The target was a Hedgehog/Intein (Hint) domain-containing protein from Paracoccaceae.

Target sequence: MFAESISLAPPLKAPGKFKPALTHPGPQGFAGETVLRTIFGLRAVSRLVAGDLLLDTQNRMVELRGIRTYRAAPAEVVRVEPSAFGLGLAPGRLDRALVVGAGQKLGVCDWRTEILFSAPALSPASRLVDGVNLHHADCPVTLFELAFDDDTIITADGITTMISGSGA

Starting minibinder: GIEEKLFNIMYNALKKWDKYPKESKKELEESAEELEKKGLYDLAKRIKLMIDHIKDNKENRKSLKDFMDYYKQ

This is the structural model for those sequences.
Amino acid sequence: MFAESISLAPPLKAPGKFKPALTHPGPQGFAGETVLRTIFGLRAVSRLVAGDLLLDTQNRMVELRGIRTYRAAPAEVVRVEPSAFGLGLAPGRLDRALVVGAGQKLGVCDWRTEILFSAPALSPASRLVDGVNLHHADCPVTLFELAFDDDTIITADGITTMISGSGA
Amino acid sequence: GIEEKLFNIMYNALKKWDKYPKESKKELEESAEELEKKGLYDLAKRIKLMIDHIKDNKENRKSLKDFMDYYKQ
């Protein structure tokens, strides 16, 4: 249901042109164990290479153009605990924590998105931090940042997420 | 478009709510009535849902405002 709603509705808007000085969203990317859908099934992001064909939330093939890895400081990382199930982040539930860059956009479906859009919406992980269900990391984390030609909405460990295209 | 107008109506009412709660609520209710007269019942329902969540809950008003700030251009 949540995933179906996101696959039917495009993102309502990209982040605004202004950058909030006090709440910088942070870097994007996934910890290496994060599982993505490919044409050959589920695969950890650490095992992906440029040229691999992933599946978006509409089951369309999208070509991975590149992967960058970098070491993110703890404050630049958000850990999404399985307890976040009731926050409307996932159409099901997490089996394990999802670890992403603080700027990684995650799908949200709750009373706020129903009011604003009648549909799920995307928000940087940093804006969802509550110190319990979503919190910053305790140590540096190596993040894998994916590159695509166009804005791409995929599922990461069952959570809907958007990756901005490099052609922009 | 109608979605952008609705967003702005909701945002402005929310921004004024703590200082002018009765006026802000009335403006939202009038907007919902206008939408219903035009047959736009789903949009009017979203306004009514907003009122229900924010009218008696300051934390909800702050949470919705912070969420909307991400989308405001």
């Amino acid at each position: 249901m949540f995933a179906e709603s996101i696959s039917l509705a495009p993102p309502l808007k990209a982040p605004g042109k202004f950058k909030p000085a006090l709440t910088h969203p942070g870097p994007q990317g996934f910890a290496g164990e994060t599982v993505l859908r490919t044409i050959f099934g589920l695969r950890a992001v650490s095992r992906l290479v440029a040229g691999d064909l992933l599946l978006d939330t509409q089951n369309r093939m999208v070509e991975l153009r590149g992967i960058r890895t970098y070491r993110a400081a703890p404050a630049e990382v958000v850990r999404v605990e399985p307890s976040a199930f009731g926050l409307g982040l996932a159409p099901g539930r997490l089996d394990r924590a999802l670890v992403v860059g603080a700027g990684q956009k995650l799908g949200v479906c709750d009373w706020r998105t129903e009011i604003l859009f009648s549909a799920p919406a995307l928000s940087p992980a940093s804006r969802l931090v509550d110190g319990v269900n979503l919190h910053h990391a305790d140590c540096p984390v190596t993040l894998f940042e994916l590159a695509f030609d166009d804005d791409t909405i995929i599922t990461a460990d069952g959570i809907t997420t958007m990756i901005s295209g490099s052609g922009a | 478009g109608i979605e952008e107008k609705l967003f702005n109506i909701m945002y402005n009412a929310l921004k004024k709510w703590d200082k002018y709660p009765k006026e802000s609520k009335k403006e939202l209710e009038e907007s919902a009535e206008e939408l219903e007269k035009k047959g736009l019942y789903d949009l009017a329902k979203r306004i009514k849902l907003m009122i229900d969540h924010i009218k008696d809950n300051k934390e909800n008003r702050k949470s919705l405002k912070d969420f909307m700030d991400y989308y405001k251009q």

Every structure and binding outcome here was predicted by computation, and none was measured.

The first variant, L64H, scored far below the starting design, which served as the reference. Leu64, on the binder's fourth helix, had rested against the target's Trp111, Arg112 and Leu116. With histidine there, the binder could not be placed reliably, possibly because a polar ring suits this largely greasy spot poorly.

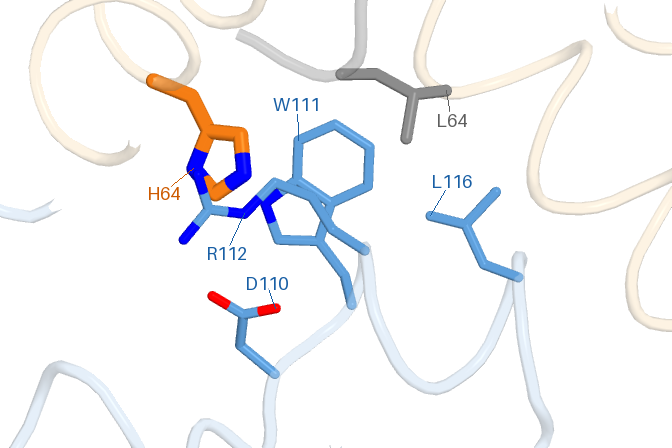
L64H overlaid on the reference pose, with the old side chain gray, the new one orange, and target Asp110, Trp111, Arg112 and Leu116 blue. Throughout, dashed lines are the polar contacts of just the one model drawn; only those that persist from model to model count as bonds in the text.

With L64S, predicted binding was much weaker, and no dependable complex emerged. Serine is small and polar, so it probably could not fill the space that leucine had occupied between the target's Trp111 and Leu116.

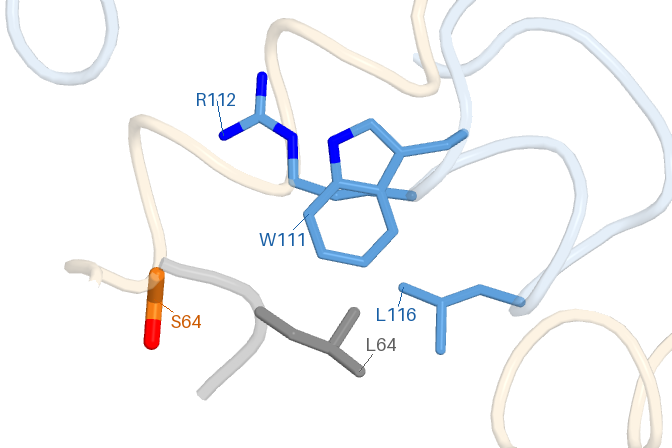
L64S superimposed on the reference pose beside target Trp111, Arg112 and Leu116.

L64W was strongly disfavored by the calculation. Tryptophan offers plenty of nonpolar surface, yet leucine's fit against target Trp111, Arg112 and Leu116 gave way to an uncertain binding mode. That suggested size and shape mattered here as well as hydrophobicity.

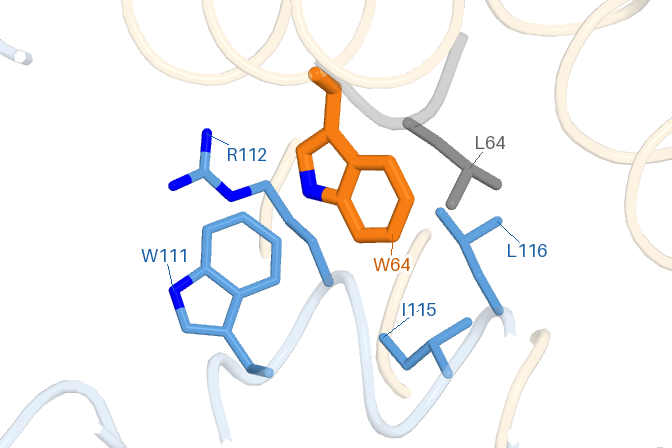
L64W with target Trp111, Arg112, Ile115 and Leu116.

The R46E variant was expected to be a far weaker binder. From the binder's third helix, Arg46 had hydrogen-bonded to the backbone of target Ile115 and Leu116 while lying against Ile115 and Phe117. Glutamate is shorter and cannot donate hydrogen bonds to backbone carbonyls, which may be why the variant found no convincing placement.

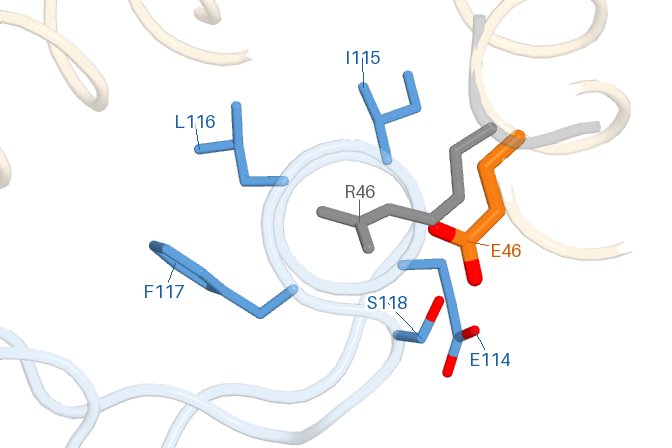
R46E laid over the reference pose, near target Ile115, Leu116 and Phe117.

Back on the fourth helix, L64K was computed to be highly unfavorable, leaving the binding geometry unresolved. Lysine would bring a charge into leucine's nonpolar contacts with target Trp111 and Leu116, and the target's Arg112 might also repel it.

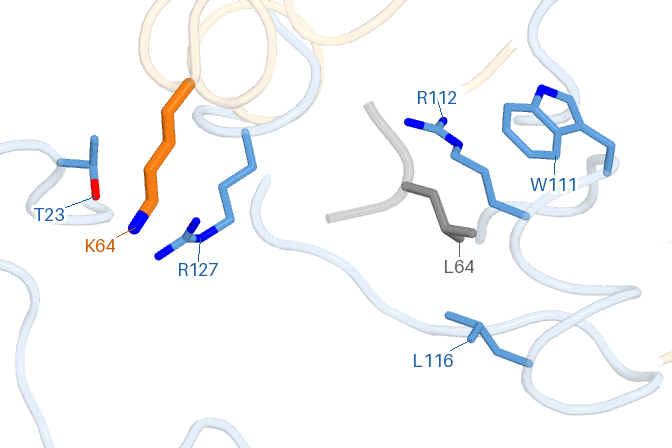
L64K overlaid on the reference pose, with target Trp111, Arg112, Leu116 and Arg127.

M50Y scored below the reference. The binder's Met50, on the third helix, had leaned on target Ile115, whereas the tyrosine variant gave no trustworthy arrangement. Flexible methionine can mold itself around a branched side chain, and a bulkier, rigid ring perhaps could not.

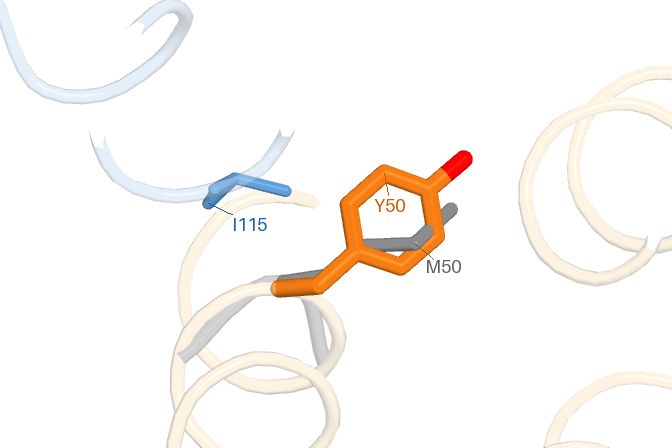
M50Y superimposed on the reference pose next to target Ile115.

Predicted binding fell sharply with M68K. Met68, on the binder's fourth helix, had helped cover target Leu116, and after the swap the complex was poorly defined. Lysine is similarly long and flexible, so the likely problem was its charged tip beside a hydrophobic residue.

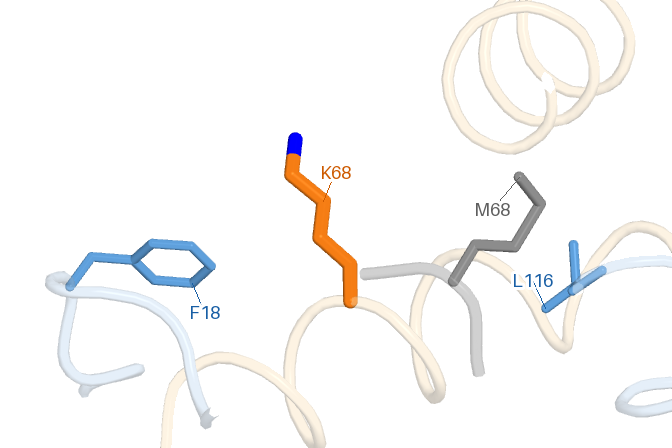
M68K laid over the reference pose, with target Phe18 and Leu116.

L49Q was favored by the calculation and became the new reference. Leu49, on the binder's third helix, had sat against target Glu114 and Ile115, but glutamine only grazed Ile115. Elsewhere, the binder's Phe7 picked up a contact with target Phe117. A polar amide may be more comfortable than leucine near an acidic residue, though the gain could also have come from the added aromatic contact.

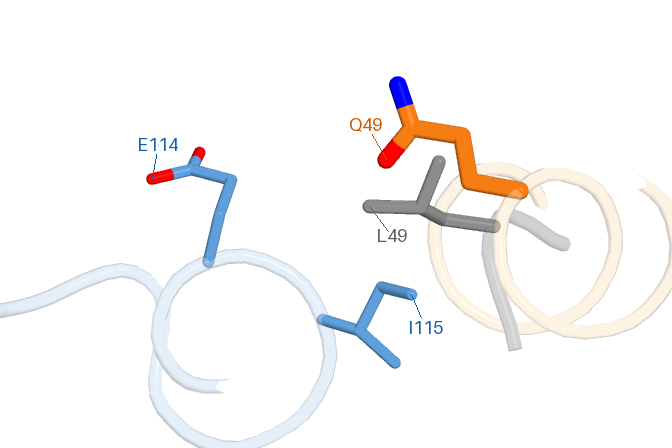
L49Q beside target Glu114 and Ile115.

On that background, M10K scored far below the reference. Met10, on the binder's first helix, had contacted target Ile115, and the lysine variant could not be docked with any certainty. As at position 68, the cost of burying a charge against an aliphatic side chain was a plausible cause.

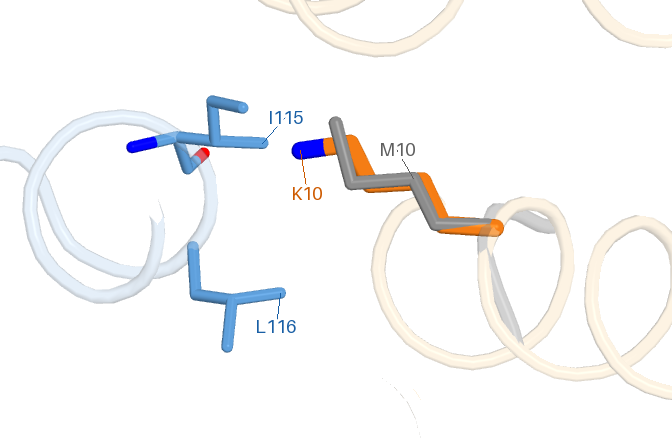
M10K overlaid on the reference pose near target Ile115 and Leu116.

The L64D variant was expected to bind much more weakly and yielded no reliable complex. Aspartate might in principle pair with target Arg112, but it offers little to replace leucine's packing against Trp111 and Leu116. Taken together, the histidine, serine, tryptophan, lysine and aspartate results pointed to a need for a medium-sized nonpolar side chain.

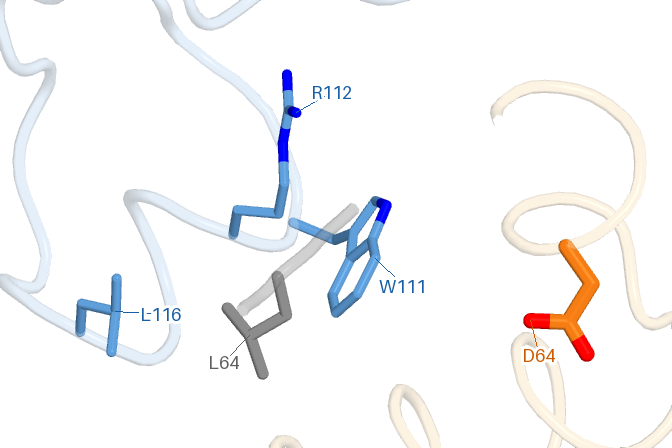
L64D superimposed on the reference pose, with target Trp111, Arg112 and Leu116.

K72I made predicted binding much stronger and was carried forward alongside L49Q. The position lies in the loop after the binder's fourth helix, and neither lysine nor isoleucine kept a steady contact with the target. The swap removed a positive charge and added nonpolar surface, but the contacts did not explain the gain.

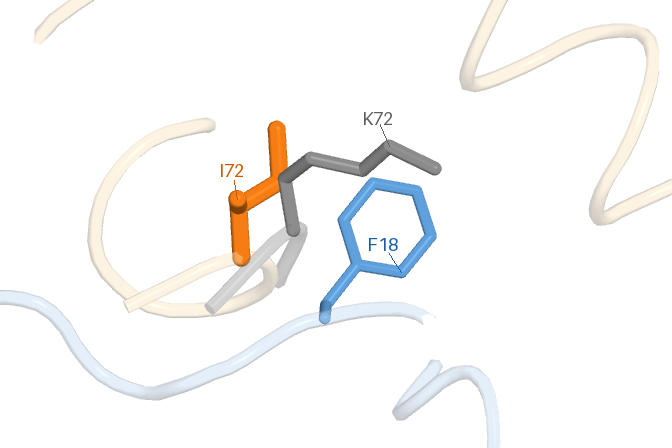
K72I shown with target Phe18.

D66N was computed to be favorable, so it joined L49Q and K72I in the reference. On the binder's fourth helix, aspartate and asparagine alike only brushed target Arg127. Losing a negative charge near an arginine is not an obvious benefit, and this marginal contact left the reason unclear.

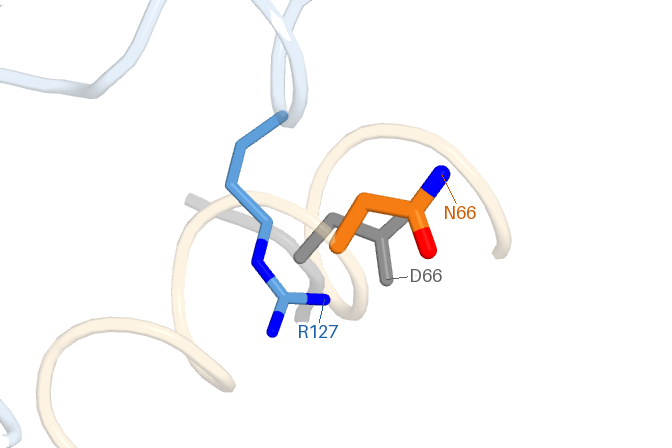
D66N near target Arg127.

The calculation heavily disfavored F7L. Phe7, on the binder's first helix, had reached both Leu116 and Phe117 of the target, while leucine reached only Leu116. The binder's Gln49 settled against target Ile115, but its Ile54 lost contact with target Trp111. Being nonpolar was apparently not enough at position 7, where the larger ring seemed necessary to span both target residues.

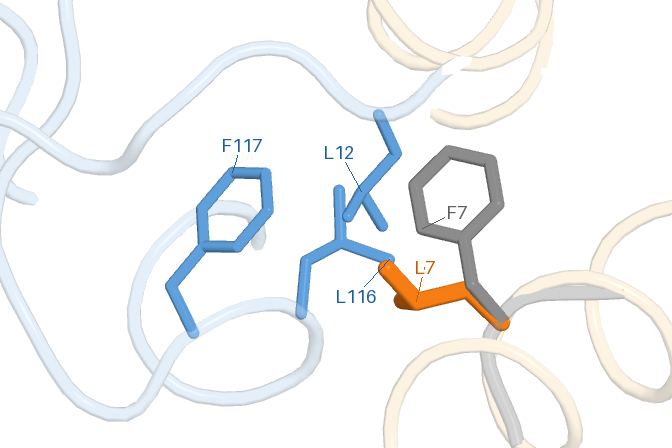
F7L with the reference binder laid onto the new pose, beside target Leu12, Leu116 and Phe117.

Y71L scored far below the reference. Tyr71, at the end of the binder's fourth helix, had pressed against target Phe117 and hydrogen-bonded to the backbone of Leu122. Leucine kept the Phe117 contact but lost that bond, and in a shifted pose it touched target Phe18 and made a backbone-to-backbone hydrogen bond with Lys19. The binder's His53 gained target Ile115, but its Phe7 lost Phe117 and its Phe67 lost Val108 and Ser123. The new contacts evidently did not compensate, suggesting that tyrosine helped set the binder's orientation.

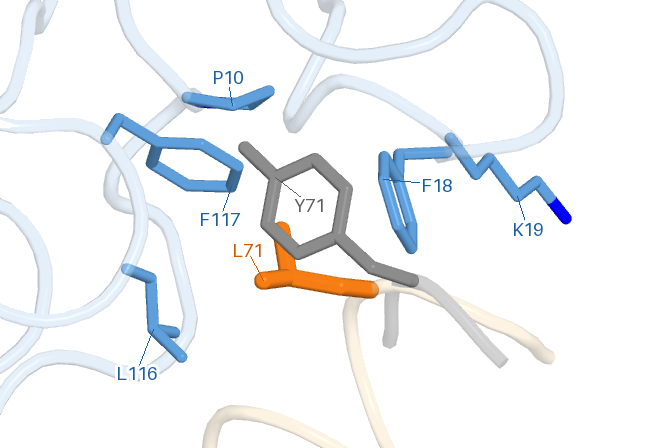
Y71L with the reference binder laid onto the new pose, near target Phe18, Lys19, Leu116 and Phe117.

For Y71H, predicted binding was much weaker. Histidine preserved both the contact with target Phe117 and the hydrogen bond to the Leu122 backbone, yet the binder moved, and its Asp69 lost a salt bridge to target Arg127. Perhaps the shorter side chain could make that bond only from a displaced position. Both swaps at this site altered the pose, which implied that tyrosine's reach mattered along with its chemistry.

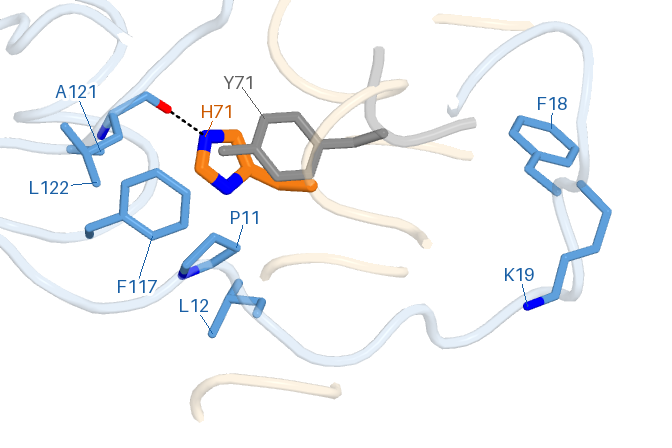
Y71H among target Phe18, Phe117, Ala121 and Leu122.

S63W was computed to be unfavorable. Ser63, on the binder's fourth helix, had hydrogen-bonded to target Arg112, and tryptophan traded that bond for packing against Trp111 and Arg112. The extra surface seemed to be worth less than the small polar interaction it replaced.

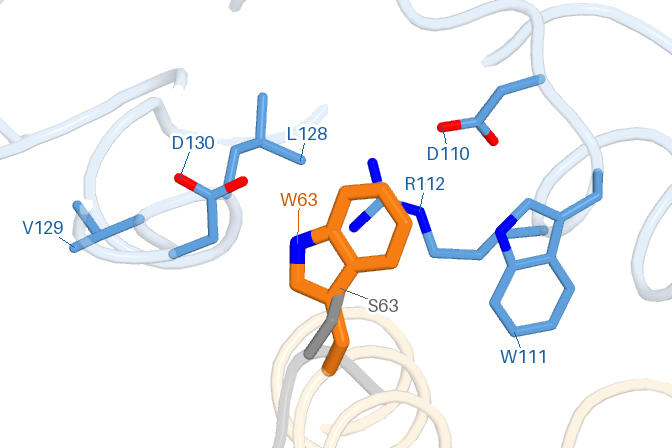
S63W with target Asp110, Trp111, Arg112 and Leu128.

The best design overall carried L49Q, D66N and K72I, and it was expected to be a far stronger binder than the starting design, with a confidently modelled interface.

Final sequence: GIEEKLFNIMYNALKKWDKYPKESKKELEESAEELEKKGLYDLAKRIKQMIDHIKDNKENRKSLKNFMDYYIQ

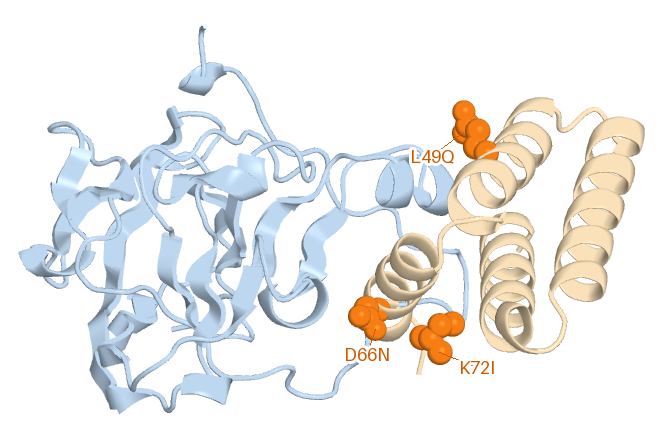
The final complex, with the target pale blue, the binder pale orange and the side chains changed by L49Q, D66N and K72I as orange spheres.

For this target, the predictions favored a binder that covered the helical stretch from Trp111 to Phe117 with closely fitting nonpolar side chains. On the binder, that meant leucine at 64, phenylalanine at 7 and flexible methionines at 50 and 68. Methionine was also preferred to lysine at 10, although it was not among the final contacts. The binder's Phe67 lay across a broad patch including target Val108, Leu116 and Leu128, its His53, Ile54 and Asn60 met Trp111, and its Tyr70 met Pro124, but none of these was varied.

Around that core, the calculations favored keeping specific polar links: binder Arg46 to the backbone of target Ile115 and Leu116, Tyr71 to the backbone of target Leu122, and Ser63 to target Arg112. The gains came from positions that ended up with little or no target contact, namely neutral amides at 49 and 66 and isoleucine at 72. The changes to avoid, by these predictions, were charges facing the hydrophobic patch, a charge reversal at 46, polar residues at 64, bulky rings at 50, 63 or 64, and shorter replacements for the aromatics at 7 and 71.